# Design review: a minibinder for a Finegoldia PqqD family protein

The target is a PqqD family protein from Finegoldia, or possibly one domain of it.

Target sequence: MKRNKNFLEFIPEVNDKIEFYEKNDLVYLKKKHNHIFDKIAQKMFFTPKESNIKLEGYGSDVFRMIDGKANIIEIGNKLKEKYGDEVEPLYERLSQFIQILYNNDIVKLKKKSE

Starting binder: SVREAIEEFEEIFGRPEPYSDEDEKRLFELYAKIYMNYEADEIPFPDSDEAWEKIYAKARKRYEELKKKLLKAKKAAQ

A model of the two together, with the target as the first chain:
Amino acid sequence: MKRNKNFLEFIPEVNDKIEFYEKNDLVYLKKKHNHIFDKIAQKMFFTPKESNIKLEGYGSDVFRMIDGKANIIEIGNKLKEKYGDEVEPLYERLSQFIQILYNNDIVKLKKKSE
Amino acid sequence: SVREAIEEFEEIFGRPEPYSDEDEKRLFELYAKIYMNYEADEIPFPDSDEAWEKIYAKARKRYEELKKKLLKAKKAAQ
Repeated sequence: MKRNKNFLEFIPEVNDKIEFYEKNDLVYLKKKHNHIFDKIAQKMFFTPKESNIKLEGYGSDVFRMIDGKANIIEIGNKLKEKYGDEVEPLYERLSQFIQILYNNDIVKLKKKSE
Repeated sequence: SVREAIEEFEEIFGRPEPYSDEDEKRLFELYAKIYMNYEADEIPFPDSDEAWEKIYAKARKRYEELKKKLLKAKKAAQ
């Protein structure tokens, strides 16, 4: 998906195949890779069946706020309320983070109908 | 999806060398998506376009290392 001017109106939702756990107040994503790779992909990636991905800093809090109901503006407001000016520039940073999650199939993005 | 990215990577990589500039760019783009799903072990909360550049620099470094192995294996399979 190319840059969307209405991006902040999207409602993120965690994909069903993403499992996660918390450790030391940080969220770690467990992403299962149930693939049968051909010879090139298998050699290139040397990949376990499962990856553990740490969400650094404010990213863990943002992930906890992703509930399939709040849009990105609403998530940003909660983050600003909690951390104040430390998160500025808030919506640039938040949009980039959500885009990373989307581009890597961690979340879906949806809009409210009507 | 990452499966589609792997499939496209394999299709382009299987083309005769040398690769066009366009194909070289696409191969890295596909690898970067695969890297984020399989090899990266953390996602920072971004503070600038610089954070994106750092993530892609790690992917680029890893890609150049693996590309040598992949090309060697491709030639050996001929």

Every structure and binding outcome described here is a computational prediction, not a measurement.

## The binder's helices and the target's K31–F46 stretch

The first mutant carries R3Q in binder helix 1. R3 has no assignable partners, because the starting binder cannot be placed reliably on the target. The R3Q variant's predicted affinity stays about level with the start. Its placement is also uncertain, so the result says little about the lost charge, and the starting design remains the parent sequence.

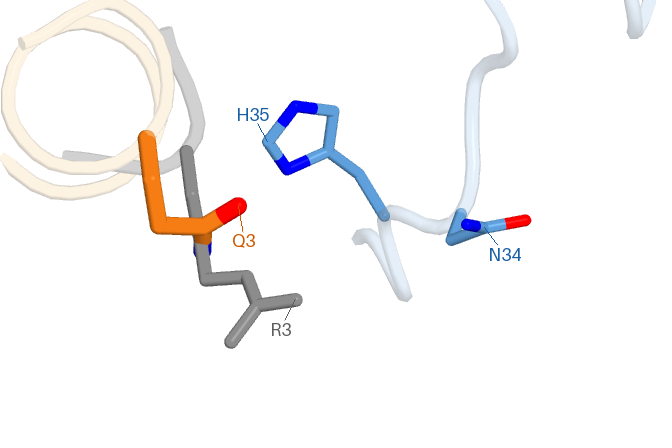
Binder swap R3Q near target N34 and H35, with the old side chain gray, the new one orange and target residues blue. Dashes in these pictures mark polar contacts in a single prediction; only those that persist from model to model count as bonds in the text.

K33Y/E42L/F45I changes the binder's helix 2, the following loop and the strand, again at residues with no defined contacts. With these swaps in place, predicted binding falls. No dependable pose emerges to explain the loss or single out a swap, and the parent sequence stays.

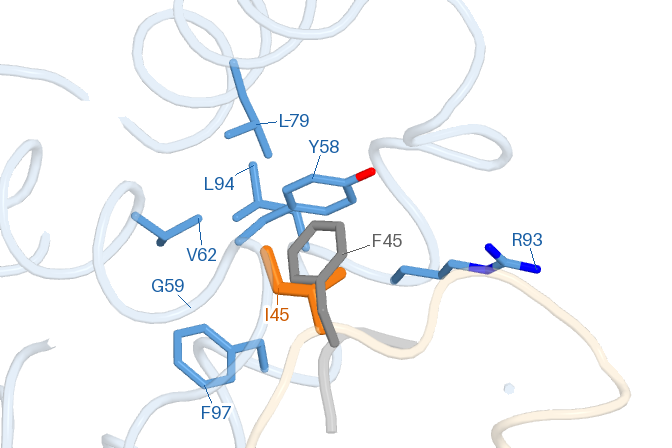
Binder swap F45I with target Y58, L79, R93, L94 and F97.

N37Y replaces a small amide in binder helix 2, its partners likewise unknown, with an aromatic ring. The modelled complex is likely far tighter than with the parent sequence. The binder now takes a defined position: Y37 packs against target H33, N104 and D105, hydrogen-bonds to D105, and makes backbone hydrogen bonds to K31 and N104. Tyrosine probably suits this polar patch by offering both a broad packing surface and a hydroxyl. N37Y is carried forward.

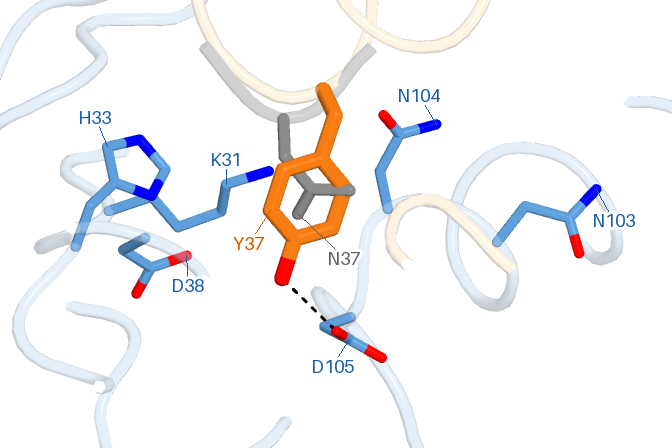
Binder swap N37Y with target K31, H33, N104 and D105.

L66V shortens a residue in binder helix 3 that rests against target F45 and F46. This variant's computed affinity probably rises above that of the parent sequence. V66 keeps both partners, and binder L70 now also reaches target F45. The smaller hydrophobic side chain may let the helix settle more closely against the rings. The parent sequence becomes N37Y/L66V.

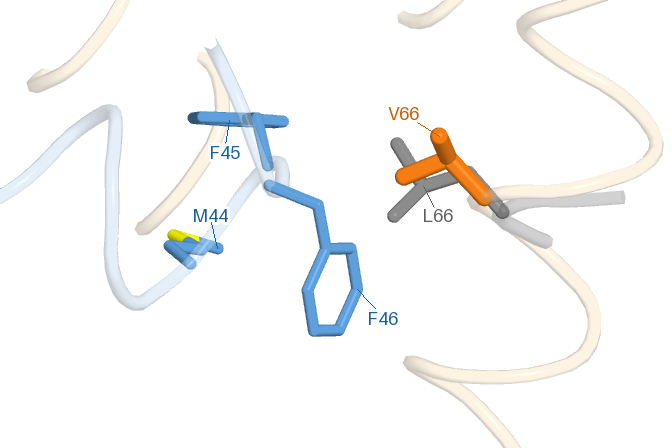
Binder swap L66V beside target M44, F45 and F46.

## The binder's strand and its flanking loops

I43F alters a binder strand residue that packs against target I53, L55, F97 and I100 and pairs, backbone to backbone, with K54 and E56. With I43F in place, predicted binding stays about level. The pairing survives, and the ring trades target F97 for L101 and N104, while binder F9 loses target M44. Gains and losses seem to cancel, and the parent sequence keeps I43.

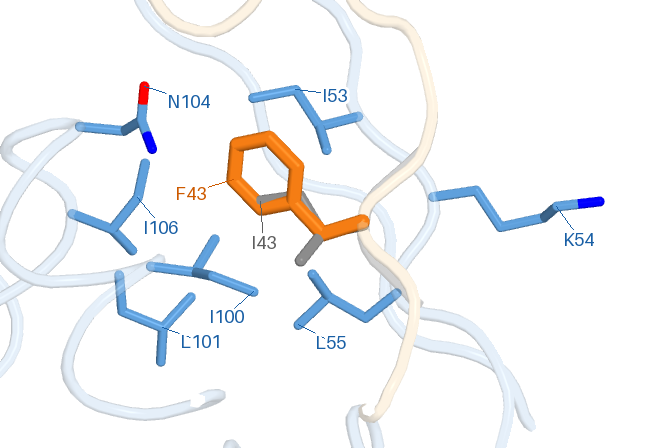
Binder swap I43F among target I53, L55, I100, L101 and N104.

F45Y adds a hydroxyl to the binder strand's phenylalanine, which sits among target Y58, G59, R93, L94 and F97. The predicted complex is likely no tighter or looser than with the parent sequence. Y45 still lies against target Y58, R93 and F97 and hydrogen-bonds to the backbone of L94. That bond may only repay the cost of burying a polar group. The swap is not kept.

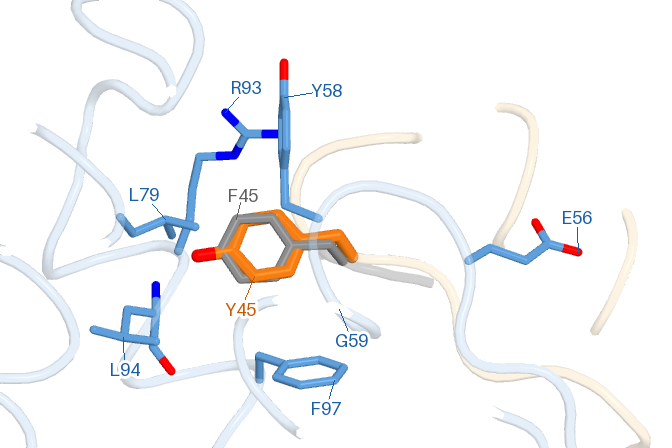
Binder swap F45Y with target Y58, R93, L94 and F97.

The next mutant is E7L/E42P/D47W. Binder E7, in helix 1, only grazes target F37. In the loops flanking the strand, binder E42 lies against the like-charged target E56, and binder D47 touches target R93. The variant's modelled affinity probably rises above that of the parent sequence.

L7 now packs against target F37, P42 against K54 and E56, and W47 against Q96 and I100. Binder R3 gains target H35, and binder D41 hydrogen-bonds to the backbone of target K54. In exchange, binder Y37 loses target H33 and its backbone bond to N104, and binder E39 leaves target T47. Added hydrophobic contact and relief of charge repulsion could both contribute, but no swap is tested alone. All three join the parent sequence.

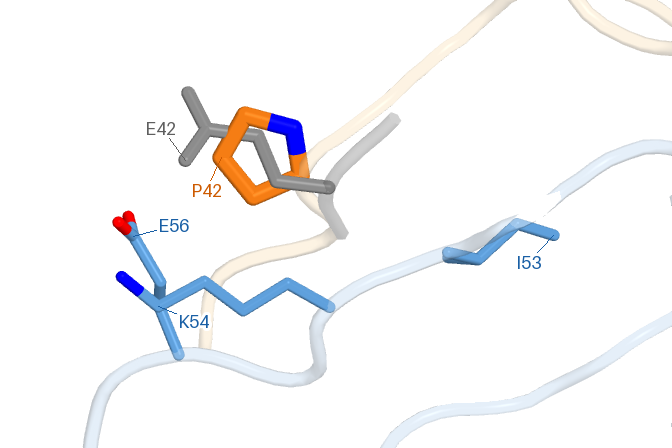
Binder swap E42P beside target I53, K54 and E56.

## The target's F37–F45 helix and I53–E56 strand

I6V/Y31R/L70M alters each binder helix. I6 and Y31 both touch target F45, while L70 touches target M44 in the current parent sequence. With these swaps in place, expected binding falls sharply. All three new residues contact target F45, V6 adds F37, and binder R62 hydrogen-bonds to the backbone of target F46, but binder F9 loses M44. Placing a charged arginine on a hydrophobic patch may be costly, as may uncovering M44, though the causes cannot be separated. The mutant is set aside.

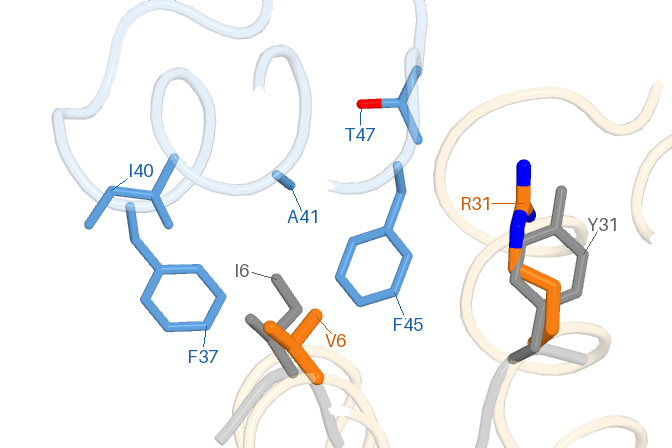
Binder swaps I6V and Y31R with target F37, I40, A41 and F45.

Y38R replaces a tyrosine in binder helix 2 that packs against target H33, D38, A41 and T47, hydrogen-bonds to D38 and makes a backbone hydrogen bond to S51. The computed complex is likely far looser than with the parent sequence, and the binder no longer has a reliable position. Arginine could in principle pair with target D38, but a flexible, charged chain apparently cannot reproduce the fit of the ring and its hydroxyl. Y38 stays.

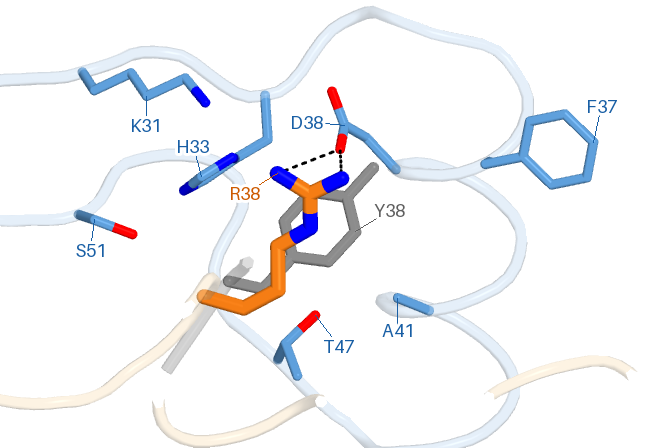
Binder swap Y38R with target H33, D38, A41, T47 and S51.

I43E/F45W/V66L changes two binder strand residues and restores the helix 3 leucine. I43 lies against target I53, L55, F97 and I100, binder F45 sits among target Y58, G59, L79, R93, L94 and F97, and V66 touches target F45 and F46. This variant's predicted affinity probably sinks far below that of the parent sequence.

E43 ends up near the like-charged target E56, W45 moves into the site I43 held, and neither keeps its backbone pairing. Binder P44 and W47 pick up target E56 and Y58, respectively, while binder R3, Y37 and D41 all lose contacts. The strand seems to slip out of register, plausibly because glutamate is poorly suited to a hydrophobic site. Undoing the favorable L66V may add to the loss. None of the swaps is kept.

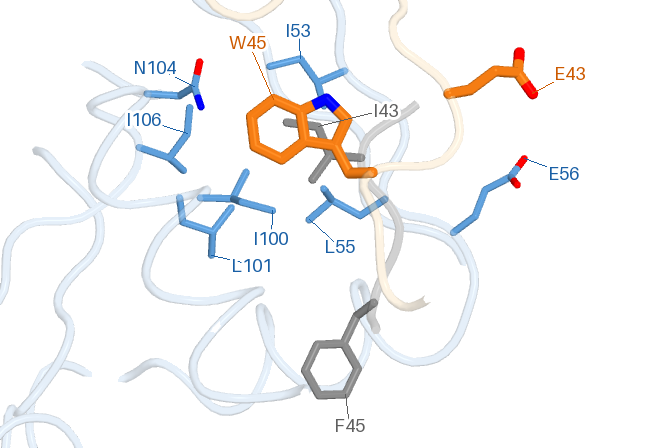
Binder swaps F45W and I43E, with the old binder laid onto the new pose, near target I53, L55, E56 and I100.

## Binder helices 1 and 3

F9V shrinks a residue in binder helix 1 that spans target M44 and F45. With F9V in place, modelled binding falls. Valine still touches target F45 but no longer reaches M44, which suggests that this position needs size as well as hydrophobicity. The parent sequence keeps F9.

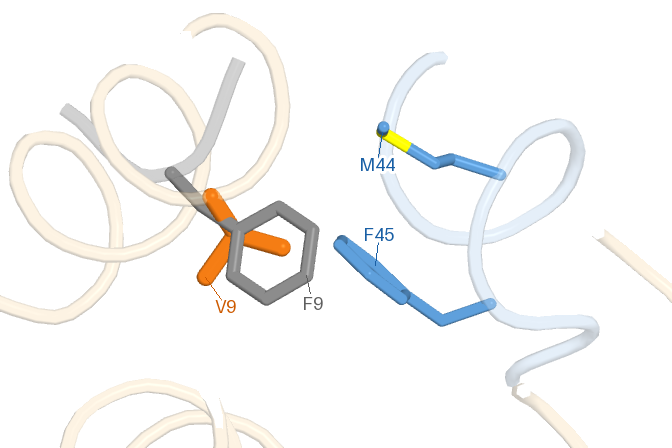
Binder swap F9V beside target M44 and F45.

In R3K/P44S/P46A, the outgoing binder arginine packs against target H35 and F37. Binder P44, in the strand, only brushes target E56 and F97, and P46, just beyond it, rests on target R93. The predicted complex is likely looser than with the parent sequence. K3 retains only F37, S44 stays peripheral, and A46 hardly reaches R93. Reduced packing could be responsible, as could a more flexible backbone once the prolines are gone. The mutant is dropped.

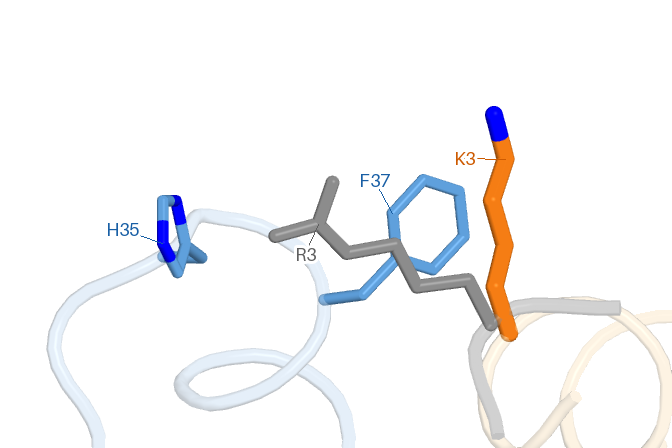
Binder swap R3K beside target H35 and F37.

W52N replaces a tryptophan in binder helix 3 that leans on target I100. The variant's computed affinity probably sinks below that of the parent sequence. Binder N52 makes no lasting contact with the target. Binder W47 picks up target Y58 and V87, while I43 loses target L55 and R3 loses target H35. These scattered changes suggest that the large ring both covers I100 and supports the neighboring interface. W52 is retained.

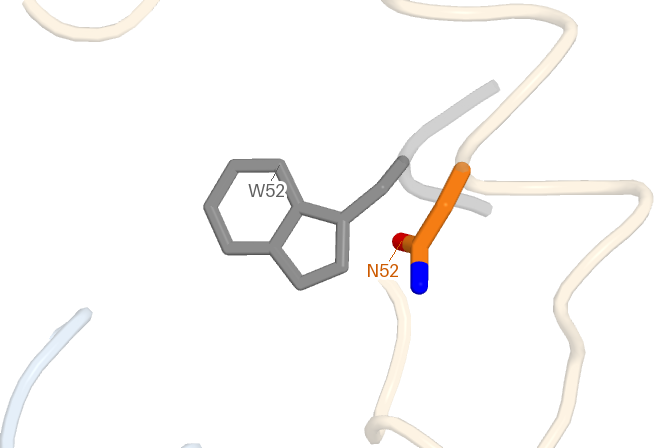
Binder swap W52N, with the old binder laid onto the new pose and no target residue near enough to be drawn.

## The target's Y58 pocket and M44 patch

F45Y is now tried in the parent sequence that includes E7L/E42P/D47W. Here binder F45 pairs with the backbone of target E56 and fills the pocket lined by Y58, G59, L79, R93, L94 and F97. With tyrosine in place, predicted binding stays roughly level. Y45 instead lies along target E56, G57 and Y58 and hydrogen-bonds to the Y58 backbone, while binder Y37 regains target H33. As before, a new polar bond may offset lost packing. Phenylalanine stays.

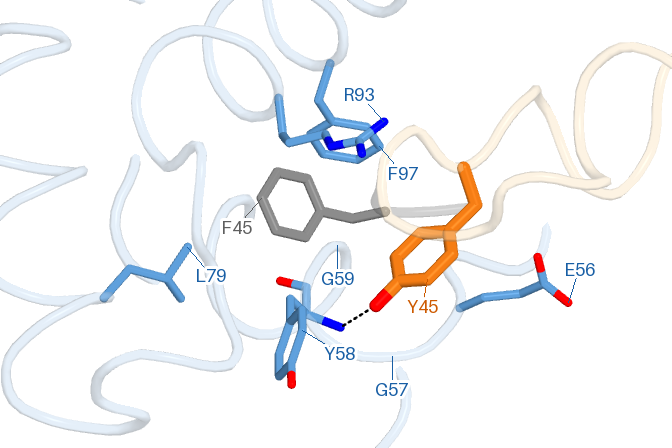
Binder swap F45Y with target E56, G57, Y58, R93 and F97.

F9Q puts a polar amide where the binder's helix 1 ring covers target M44 and F45. The modelled complex is likely much looser than with the parent sequence. Q9 touches only target F45, and binder R3 loses target H35. Valine also gives up M44 but costs less, so the further penalty plausibly comes from setting a polar group against a nonpolar surface. The swap is discarded.

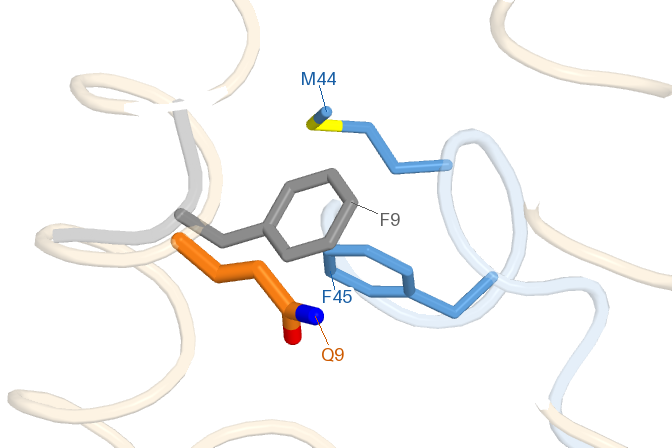
Binder swap F9Q beside target M44 and F45.

R3K/F9Y/F45W makes conservative changes to binder residues that touch, respectively, target H35 and F37, target M44 and F45, and the Y58 pocket. This variant's expected affinity probably drops far below that of the parent sequence. K3 keeps only F37, and Y9 only M44. W45 stays in the pocket and reaches target V62, but loses the backbone pairing with E56. Binder Y37 also stops packing against target D105, and binder D41 loses its bond to target K54. The larger rings may disturb the fit, although no single swap can be blamed. The parent sequence is unchanged.

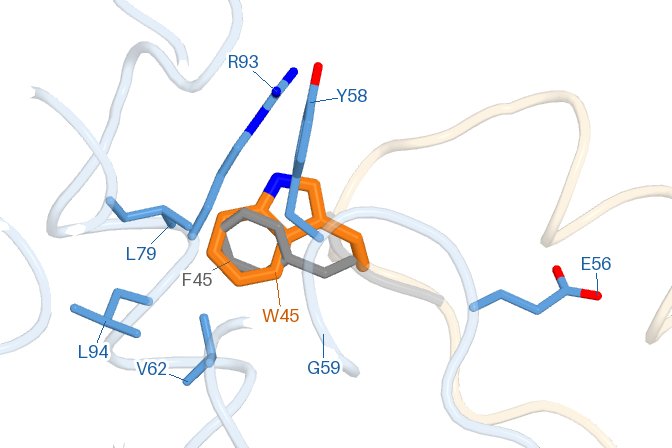
Binder swap F45W with target E56, Y58, V62, L79, R93 and L94.

## The end of binder helix 2 and the adjoining loop

R3A/Y38F/D41N trims the binder arginine lying on target H35 and F37, removes the hydroxyl from the tyrosine bonded to target D38, and neutralizes the loop aspartate bonded to the backbone of target K54. With these swaps in place, predicted binding falls steeply. The binder cannot be placed with confidence, so there are no new contacts to interpret. A need for tyrosine at binder position 38 would fit both this result and Y38R, but the other swaps may share the cost. The mutant is not adopted.

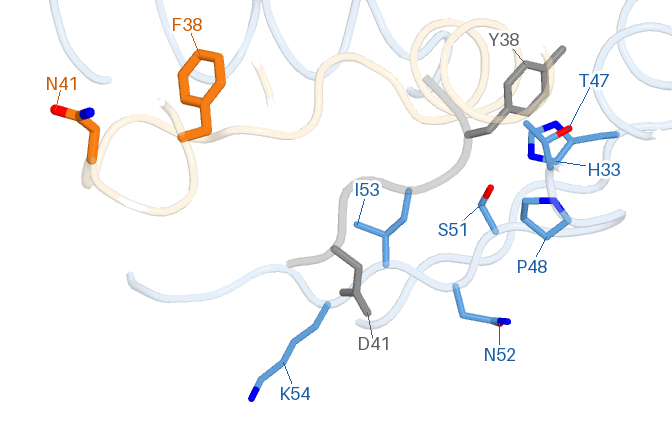
Binder swaps Y38F and D41N, with the variant laid onto the earlier design's pose, near target H33, T47, S51 and K54.

## The whole interface

The best design is E7L/N37Y/E42P/D47W/L66V. It has a confidently modelled interface and is predicted to bind far better than the start.

Final binder: SVREAILEFEEIFGRPEPYSDEDEKRLFELYAKIYMYYEADPIPFPWSDEAWEKIYAKARKRYEEVKKKLLKAKKAAQ

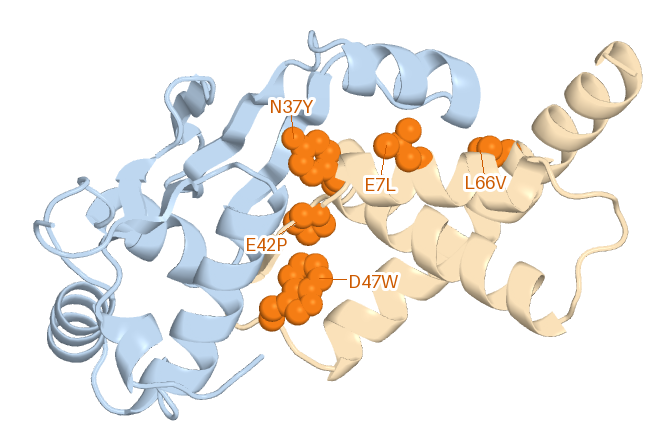
The whole final complex, with the target pale blue, the binder pale orange and side chains that differ from the start as orange spheres.

The predictions favor adjacent tyrosines at binder positions 37 and 38, each combining ring packing with a hydrogen bond to a target aspartate, D105 and D38 respectively. Single swaps show large effects at both positions.

Against the target's F37–F46 stretch, they favor hydrophobic side chains of the appropriate size: phenylalanine at binder position 9 to span target M44 and F45, and valine over leucine at 66. Elsewhere, tryptophan at binder position 52 is preferred to asparagine for covering target I100. Binder L7, P42 and W47 are supported only as a group.

Along target K54–E56, the models favor a paired binder strand with hydrophobic or aromatic side chains. Isoleucine and phenylalanine do about equally well at binder position 43, as do phenylalanine and tyrosine at 45.

The clearest things to avoid in the binder are arginine at 38, a small or polar residue at 9, and asparagine at 37 or 52. Charges at 31 or 43, tryptophan at 45, and loss of R3, D41, the Y38 hydroxyl or the prolines at 44 and 46 also warrant caution, though their predicted penalties appear only in combination with other swaps.